The target is peptide methionine sulfoxide reductase MsrB.

Target sequence: MSNDLKNMSESYWKEKLTPEQYQVCRLKGTERPFTGELYYNHKEGTYQCVACGEPLFYSDNKYDSGCGWPSFDDPVNKSNVEFHEDNSHGMHRVEVTCKNCGSHLGHVFDDGPRDTTGQRYCINSVSLKFQPKDQK

Starting minibinder sequence: SEERQRRRVQRLIDELRESFKRMFRSVDDEKEERLFEVHDKHDDLSNKFKNGELTPEEAYSKLEEVRRLLKAVQ

The two are predicted to dock like this:
């Protein structure tokens, strides 16, 4: 039962996810900035991994960085995500993935708000689903 | 004054952001990668400016380069 999601085939994920979700979450594509629904979301609640439902970010940690993707200064728990070095496209970045299922989420940077964590998690809107506070 | 210079930089940041919003709606697949690259430069500079890592003069000069690069994508 435990860690079964990381052992699932890519065909399992192709069936479970929409093509756009699969392209981002499994093939590590990046949505175009300013196009994601959750970039504009200001409601209170929890952002979950779209693939597996793991809670990843609270709305309390969301802020407008202006980057064009949902931005957070901290996850609900750092143990819910994994970090990987990413040297693609001639840049050094740190990839963030969901620890529970391995789905690609986005990247984290050290240029976040200095009065909180100093970190900026820029997360693809398509990799998240939003659970409003008090939704039944 | 420095306050005036900072407002000028912020206006340029905002102007370029609006250009990115428009361009990402219509950019060809051939040009998309270049547009991402220029957007990444703008984003990095915007955050450094907010964090006080660039003077207004440094920021303005670098953002004008971003504007030139953005025109070249078109």
């Amino acid at each position: 039962m435990s860690n079964d999601l990381k052992n699932m085939s890519e065909s399992y994920w192709k069936e479970k996810l929409t093509p756009e979700q699969y392209q981002v979450c499994r093939l590590k594509g990046t949505e175009r900035p300013f196009t994601g629904e959750l970039y504009y979301n200001h409601k209170e609640g929890t952002y979950q991994c779209v693939a597996c439902g793991e809670p990843l970010f609270y709305s309390d940690n969301k802020y407008d960085s202006g980057c064009g993707w949902p931005s957070f200064d901290d996850p609900v728990n750092k143990s819910n995500v994994e970090f990987h070095e990413d040297n693609s496209h001639g840049m050094h970045r740190v990839e963030v993935t969901c620890k529970n299922c391995g789905s690609h989420l986005g990247h984290v940077f050290d240029d976040g708000p200095r009065d909180t964590t100093g970190q900026r998690y820029c997360i693809n809107s398509v990799s998240l689903k939003f659970q409003p506070k008090d939704q039944k | 004054s420095e306050e005036r210079q900072r407002r000028r930089v912020q206006r340029l940041i905002d102007e370029l952001r609006e250009s990115f919003k428009r361009m990402f709606r219509s950019v060809d697949d051939e040009k998309e990668e270049r547009l991402f690259e220029v957007h990444d430069k703008h984003d990095d500079l915007s955050n450094k400016f907010k964090n006080g890592e660039l003077t207004p003069e440094e920021a303005y000069s670098k953002l004008e380069e971003v504007r030139r690069l953005l025109k070249a994508v078109q």

Every structure and binding outcome described here comes from computation, not from experiment.

What happens when His39, in the binder's second helix, is mutated to Phe? Predicted binding is sharply reduced. His39 rests against the target's Pro33 and Trp69 and hydrogen bonds to the backbone of Cys67, whereas the Phe design cannot be placed reliably on the target. Phe offers a ring but no polar atoms, so the lost hydrogen bond is a plausible cause. The starting design remains the parent sequence, on which the next mutation is made.

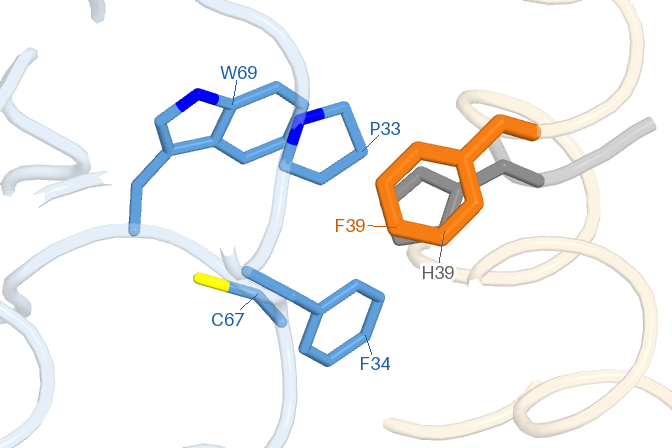
His39 to Phe beside the target's Pro33, Phe34, Cys67 and Trp69, with the old side chain in gray, the new one in orange and target residues in blue. Dashes in these pictures mark polar contacts in a single prediction; a bond that most other predictions lack is treated as absent in the text.

How does the binder respond to Asp43 to Ser, one turn along the helix? Predicted binding is essentially unchanged. Asp43 lies against the target's Cys67 and forms a salt bridge with Arg120. Ser loses the bridge and only grazes Cys67, which the binder's His39 now packs against. The charge pair appears dispensable, though the parent sequence keeps Asp43.

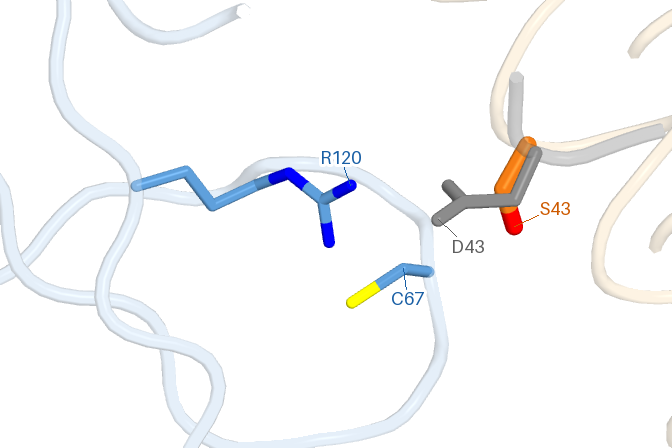
Asp43 to Ser, with the target's Cys67 and Arg120.

What about Lys21 to Tyr in the binder's first helix, together with Val27 to Glu in the following loop? The pair is computed to be strongly unfavorable. Tyr21 packs on the target's Phe34, as Lys did, but Glu27 loses the backbone hydrogen bond that Val made to the target's Arg32. A shifted loop or an ill-fitting ring could be responsible, and both mutations are dropped.

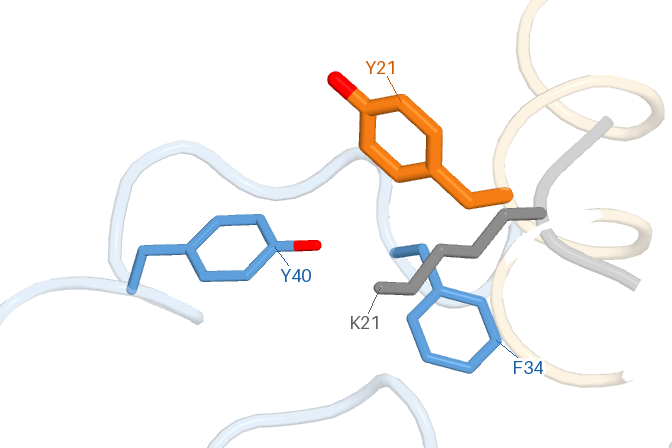
Lys21 to Tyr, with the target's Phe34 and Tyr40.

What follows from Phe24 to Trp in the binder's first helix and Asn47 to His in its second? Together they are predicted to boost binding. Trp24 keeps the backbone hydrogen bond to the target's Arg32 and the packing on Arg32 and Pro33, while its larger ring also reaches Phe34. Asn47 only packed on the target's Asp111; His adds packing and hydrogen bonds with Arg120 and Ser65, bonding to the latter's backbone. Nearby, the binder's His39 gains contact with the target's Phe34, and its Phe36 leaves the target's Arg32. Either mutation could supply the gain, and both enter the parent sequence.

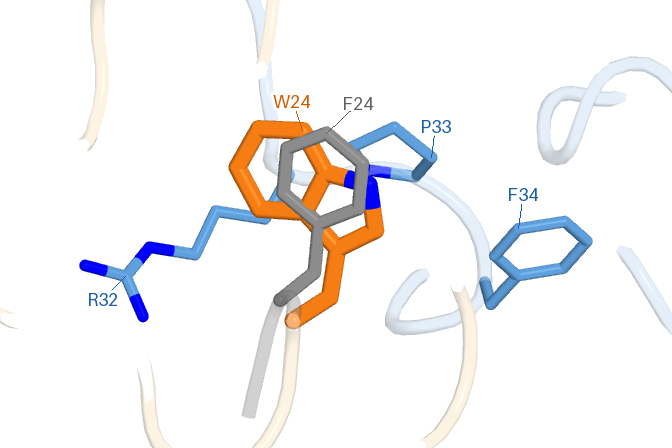
Phe24 to Trp, with the target's Arg32, Pro33 and Phe34.

How does Phe36 to Asn fare alongside His39 to Phe, both in the binder's second helix? This design is expected to reduce affinity greatly. In the parent sequence, Phe36 covers the target's Thr30, Pro33 and Trp69, with His39 sharing the last two. The new design has no dependable bound position. Since Phe39 was already damaging alone, this says little about Asn36, and neither is kept.

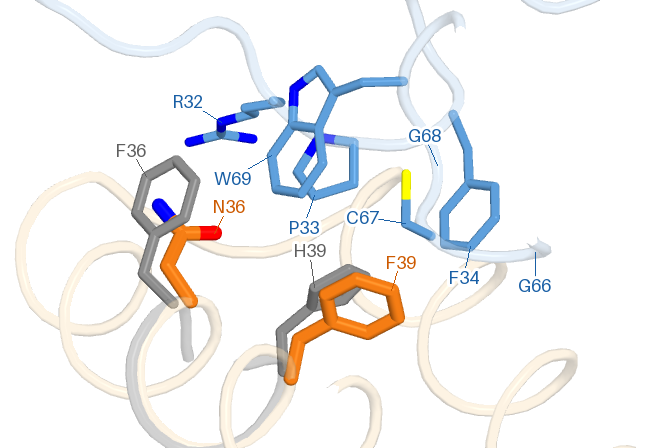
His39 to Phe and Phe36 to Asn, laid onto the earlier design's pose near the target's Arg32, Pro33, Phe34, Cys67 and Trp69.

Does Asp28 to Glu, in the loop between the binder's first two helices, make a difference? Predicted binding stays about the same. Both side chains merely brush the target's Arg32, so lengthening the acid by one carbon creates no new interaction. Asp28 stays.

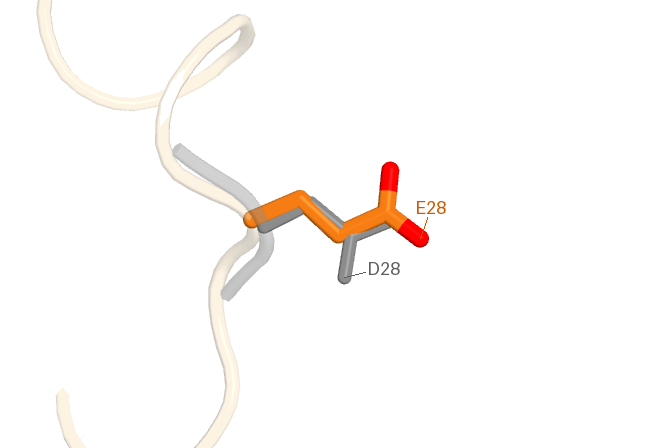
Asp28 to Glu, with no target residue close enough to be drawn.

What does His42 to Trp do in the binder's second helix? It is expected to enhance affinity. His42 has no consistent contact with the target, while Trp lightly touches Phe34, Gly66 and Cys67. Meanwhile, the binder's Arg17 and Asp43 stop packing on the target's Gly66 and Cys67, respectively, and its His47 loses the bond to the target's Ser65. The broad ring may help cover the edge of the interface, but these contacts do not really explain the gain. Trp42 joins the parent sequence.

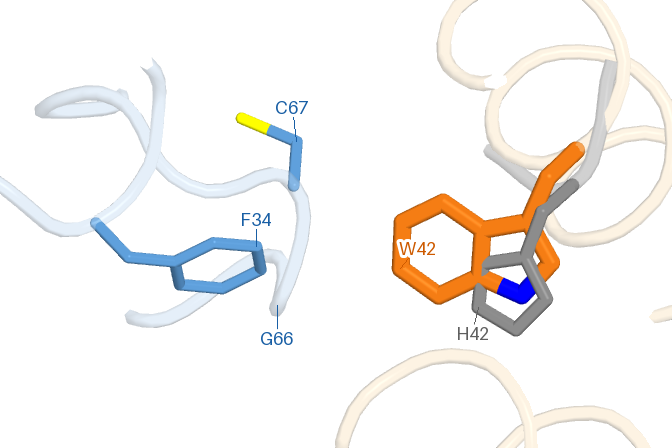
His42 to Trp, with the target's Phe34, Gly66 and Cys67.

What if the binder's Trp24 is returned to Phe? Predicted binding is about unchanged. Phe retains the packing on the target's Arg32 and Pro33 and the backbone hydrogen bond, although both it and the binder's His39 lose touch with the target's Phe34. Either aromatic ring seems adequate in this setting, so the extra reach of Trp is not essential. The parent sequence retains Trp24.

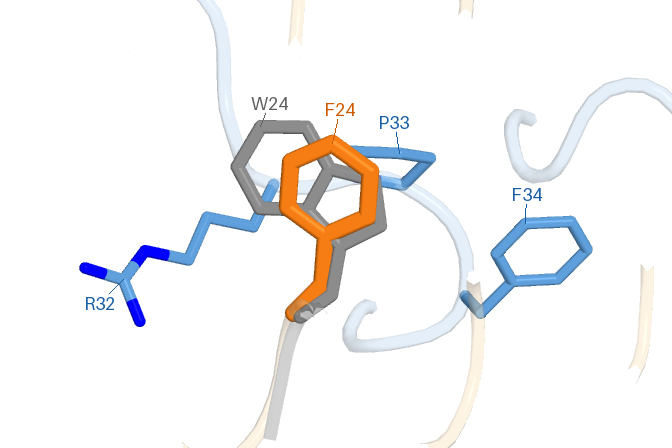
Trp24 to Phe, with the target's Arg32, Pro33 and Phe34.

How do Glu33 to Phe and Glu37 to Pro affect the binder's second helix and its binding? The pair is computed to be neutral. Each Glu only skims the target's His89, and neither replacement makes a lasting contact. Pro usually strains a helix because it lacks a backbone amide hydrogen, so this result is no assurance of stable folding. Neither mutation is carried forward.

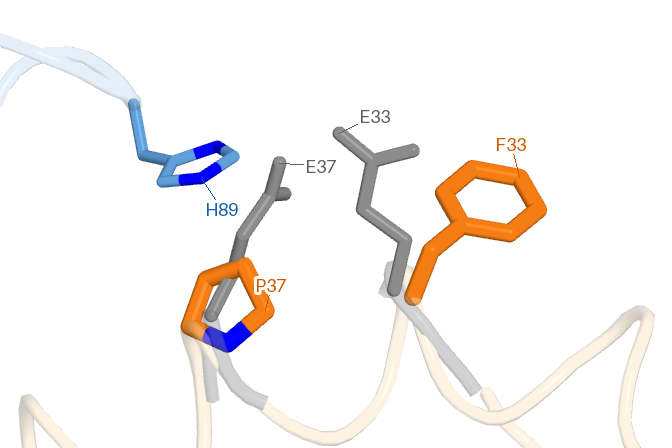
Glu33 to Phe and Glu37 to Pro, with the target's His89.

What comes of Glu32 to Ala and His47 to Ala, both in the binder's second helix? Predicted binding hardly moves. Ala32 gives up a salt bridge to the target's Arg32, and the binder's Trp24 loses its backbone bond to that residue. Ala47 still packs on the target's Asp111 but no longer reaches Arg120. New contacts may compensate: the binder's Lys50 bonds to the backbone of the target's Asp111, its Asn51 bonds to the target's Asp110, and its Arg17 packs on the target's Gly66 again. The parent sequence stays as it is.

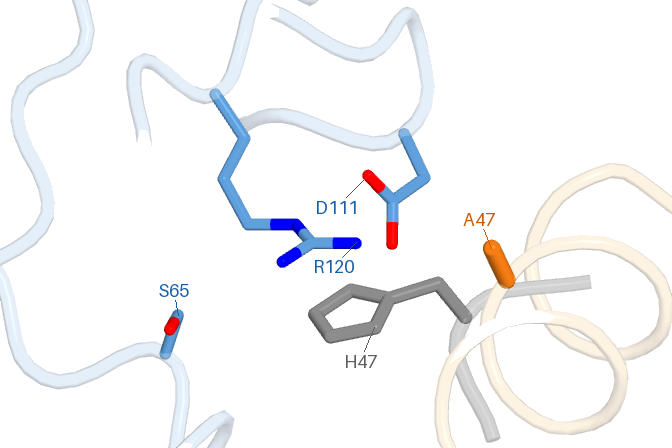
His47 to Ala, with the target's Ser65, Asp111 and Arg120.

Does Ala72 to Glu, in the binder's third helix, matter? It leaves predicted binding much as it was. Neither residue makes steady contact with the target, so the added charge has no evident partner. Ala72 is retained.

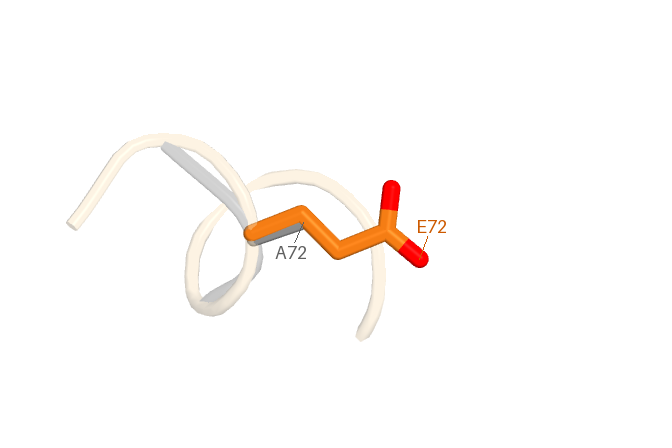
Ala72 to Glu, with no target residue near enough to be drawn.

What happens with Arg17 to Phe in the binder's first helix, combined with Phe36 to Asn? The combination is predicted to diminish binding severely. Arg17 normally packs on the target's Phe34 and hydrogen bonds to the backbone of Gly66, a bond the Phe side chain cannot make. Asn36 also removes the ring that covers the target's Thr30, Pro33 and Trp69. No reliable complex emerges, and either loss could be to blame. Both mutations are discarded.

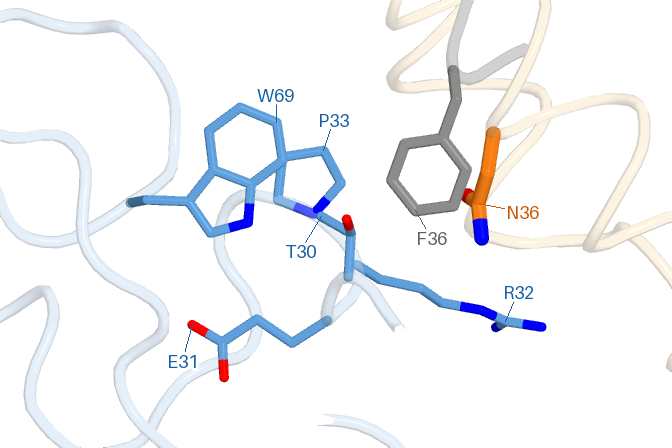
Phe36 to Asn, with the target's Thr30, Glu31, Arg32, Pro33 and Trp69.

What about Glu32 to Trp and Asn51 to Glu, near opposite ends of the binder's second helix? Predicted binding is greatly reduced. Trp32 trades a salt bridge with the target's Arg32 for glancing contact with it and Thr30. The binder's Asp29 loses its own bridge to that arginine, and its Phe36 slips off the target's Pro33. Glu51 loses Asn's backbone bond to the target's Asp111 and its packing on Arg114. Since Ala32 was tolerated, bulk at position 32 or repulsion between Glu51 and the target's Asp111 seems likelier than the loss of Glu32's bridge alone. Neither mutation is adopted.

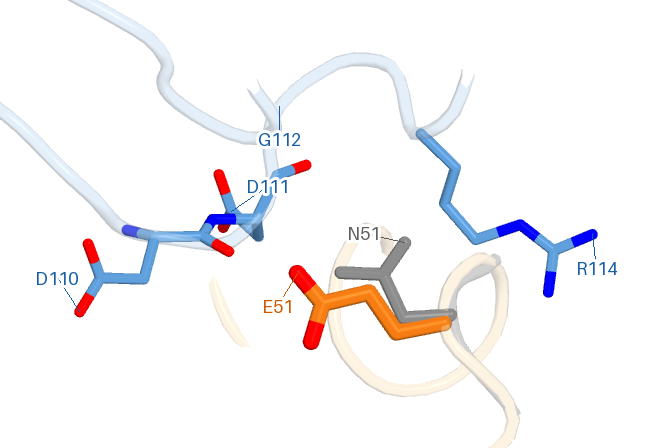
Asn51 to Glu, with the target's Asp110, Asp111, Gly112 and Arg114.

How does the binder take Asp43 to Thr together with His47 to Thr? The computed effect on binding is negligible. Both positions lose their links to the target's Arg120, but Thr43 packs on Cys67 and Thr47 hydrogen bonds to Asp111. The binder's Glu33 also gains a bond to the target's His89, and its Trp42 settles on the target's Cys67, while its Trp24 leaves the target's Phe34. These exchanges may balance out, and the parent sequence is unaltered.

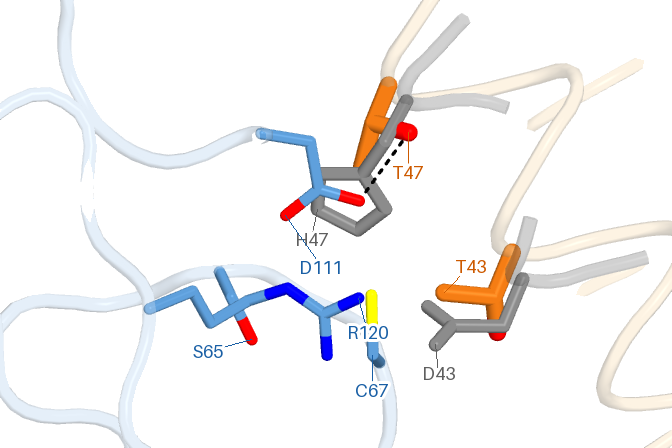
His47 to Thr and Asp43 to Thr, with the target's Ser65, Cys67, Asp111 and Arg120.

What does Lys21 to Ala do in the binder's first helix? Predicted binding is effectively unchanged. Ala still packs on the target's Phe34, suggesting that the part of the side chain nearest the backbone is enough and the positive charge adds little. Lys21 remains.

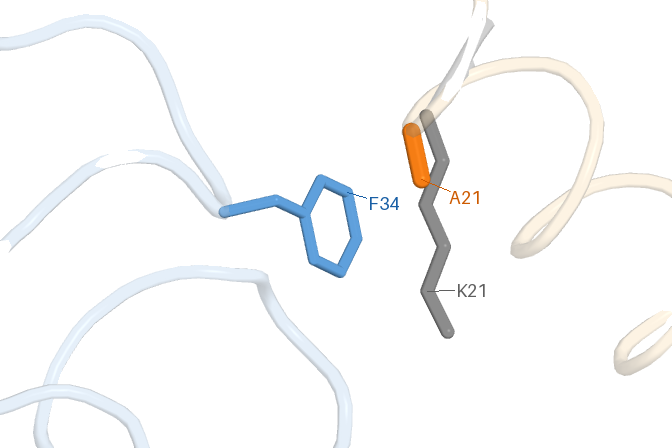
Lys21 to Ala, with the target's Phe34.

What is the effect of Phe36 to Gln, by itself, in the binder's second helix? It is computed to be highly unfavorable. Gln keeps contact with the target's Trp69 but loses Thr30 and Pro33, and the binder's Trp24 comes away from the target's Phe34. A flexible, polar amide is probably a poor substitute for a flat ring on this largely nonpolar patch. That also fits both designs containing Asn36. The parent sequence keeps Phe36.

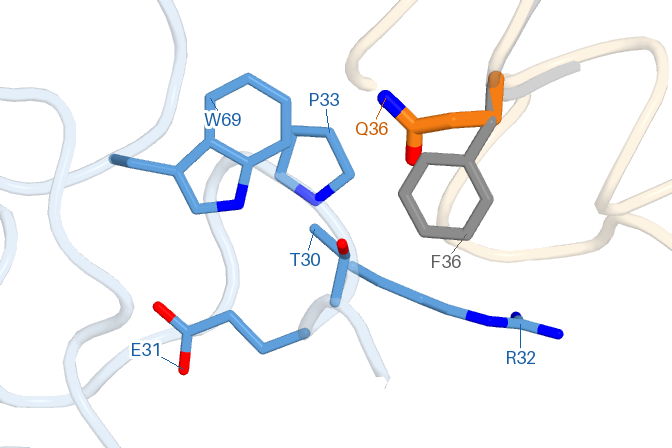
Phe36 to Gln, with the target's Thr30, Glu31, Arg32, Pro33 and Trp69.

How does the binder fare with His47 to Leu? This mutation is expected to reduce affinity substantially. Leu packs on the target's Asp111 and Arg120, as His does, but cannot hydrogen bond to Arg120. That loss alone is an unlikely explanation, because the designs with Ala47 and Thr47 held up without the bond, albeit with second mutations. More plausibly, a bulky nonpolar group shields two charged residues from water while offering them no polar partner. His47 stays.

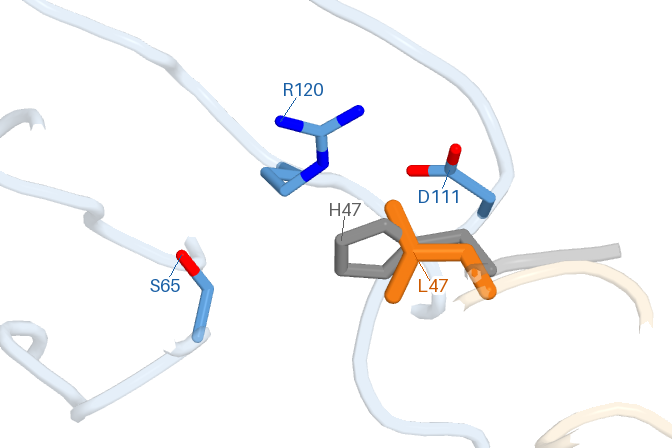
His47 to Leu, with the target's Ser65, Asp111 and Arg120.

Does Gln10 to Glu, in the binder's first helix, change anything? No appreciable change in binding is predicted. Neither side chain touches the target consistently, so swapping an amide for an acid has little to act on. Gln10 is kept.

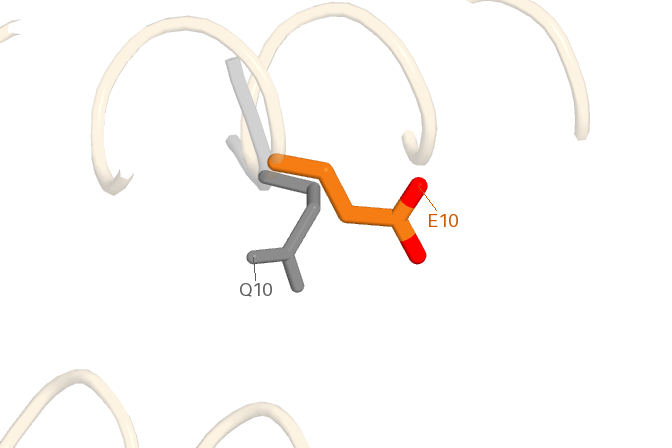
Gln10 to Glu, with no target residue close enough to be drawn.

What results from Asp40 to Tyr, in the binder's second helix? Predicted binding is improved. Asp40 lies against the target's Met91 and forms a salt bridge with Arg93. Tyr gives up that bridge, keeps Met91 and adds packing on Trp69. Its ring likely extends the nonpolar contact that the binder's Phe36 and His39 already make around the target's Trp69, outweighing the lost charge pair. Tyr40 is carried forward.

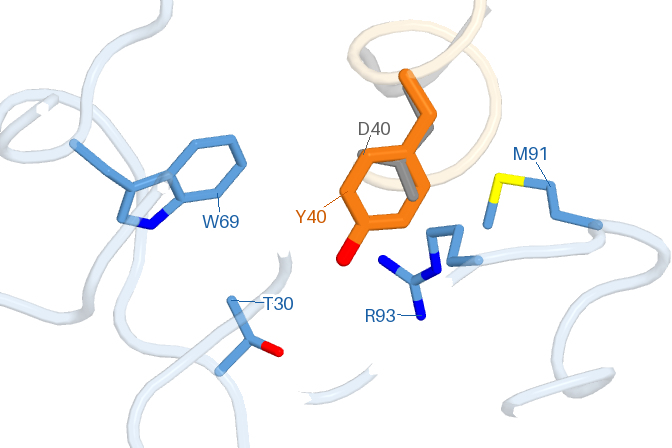
Asp40 to Tyr, with the target's Thr30, Trp69, Met91 and Arg93.

The best design overall combines Phe24 to Trp, Asp40 to Tyr, His42 to Trp and Asn47 to His. Its predicted binding is greatly improved over the start, and its interface is modelled with confidence.

Final minibinder sequence: SEERQRRRVQRLIDELRESFKRMWRSVDDEKEERLFEVHYKWDDLSHKFKNGELTPEEAYSKLEEVRRLLKAVQ

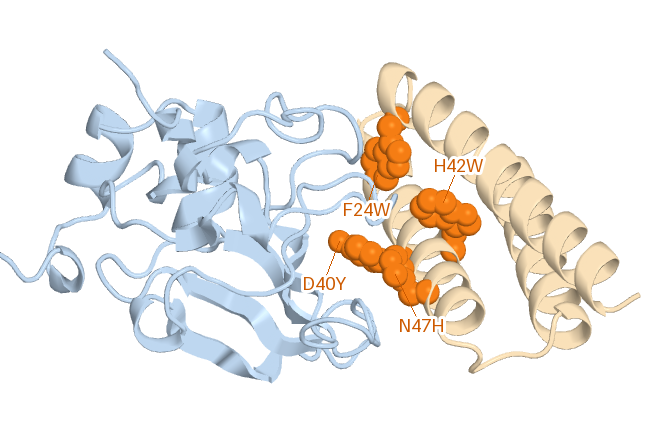
The whole final complex, with the target in pale blue, the binder in pale orange and the side chains that differ from the start as orange spheres.

The predictions favor a binder that lays aromatic rings over the target's Pro33, Phe34, Trp69 and Met91. On the binder, that means Phe at 36, Tyr at 40 and either Phe or Trp at 24, with His at 39 supplying both a ring and a hydrogen bond to the target's backbone. Trp at 42 is also favored, for less clear reasons. Around this core, the binder's Arg17, Val27 and Asn51 make hydrogen bonds involving backbone atoms and are sensible to preserve, although each was changed only in a pair.

The salt bridges from binder positions 32, 40 and 43 appear individually replaceable. Position 47, facing the target's Asp111 and Arg120, suits a polar or small side chain, and position 21 needs no more than Ala. The predictions argue against a polar amide at 36, Phe at 39 and Leu at 47. With less certainty, they also discourage the pairings of Tyr21 with Glu27 and Trp32 with Glu51.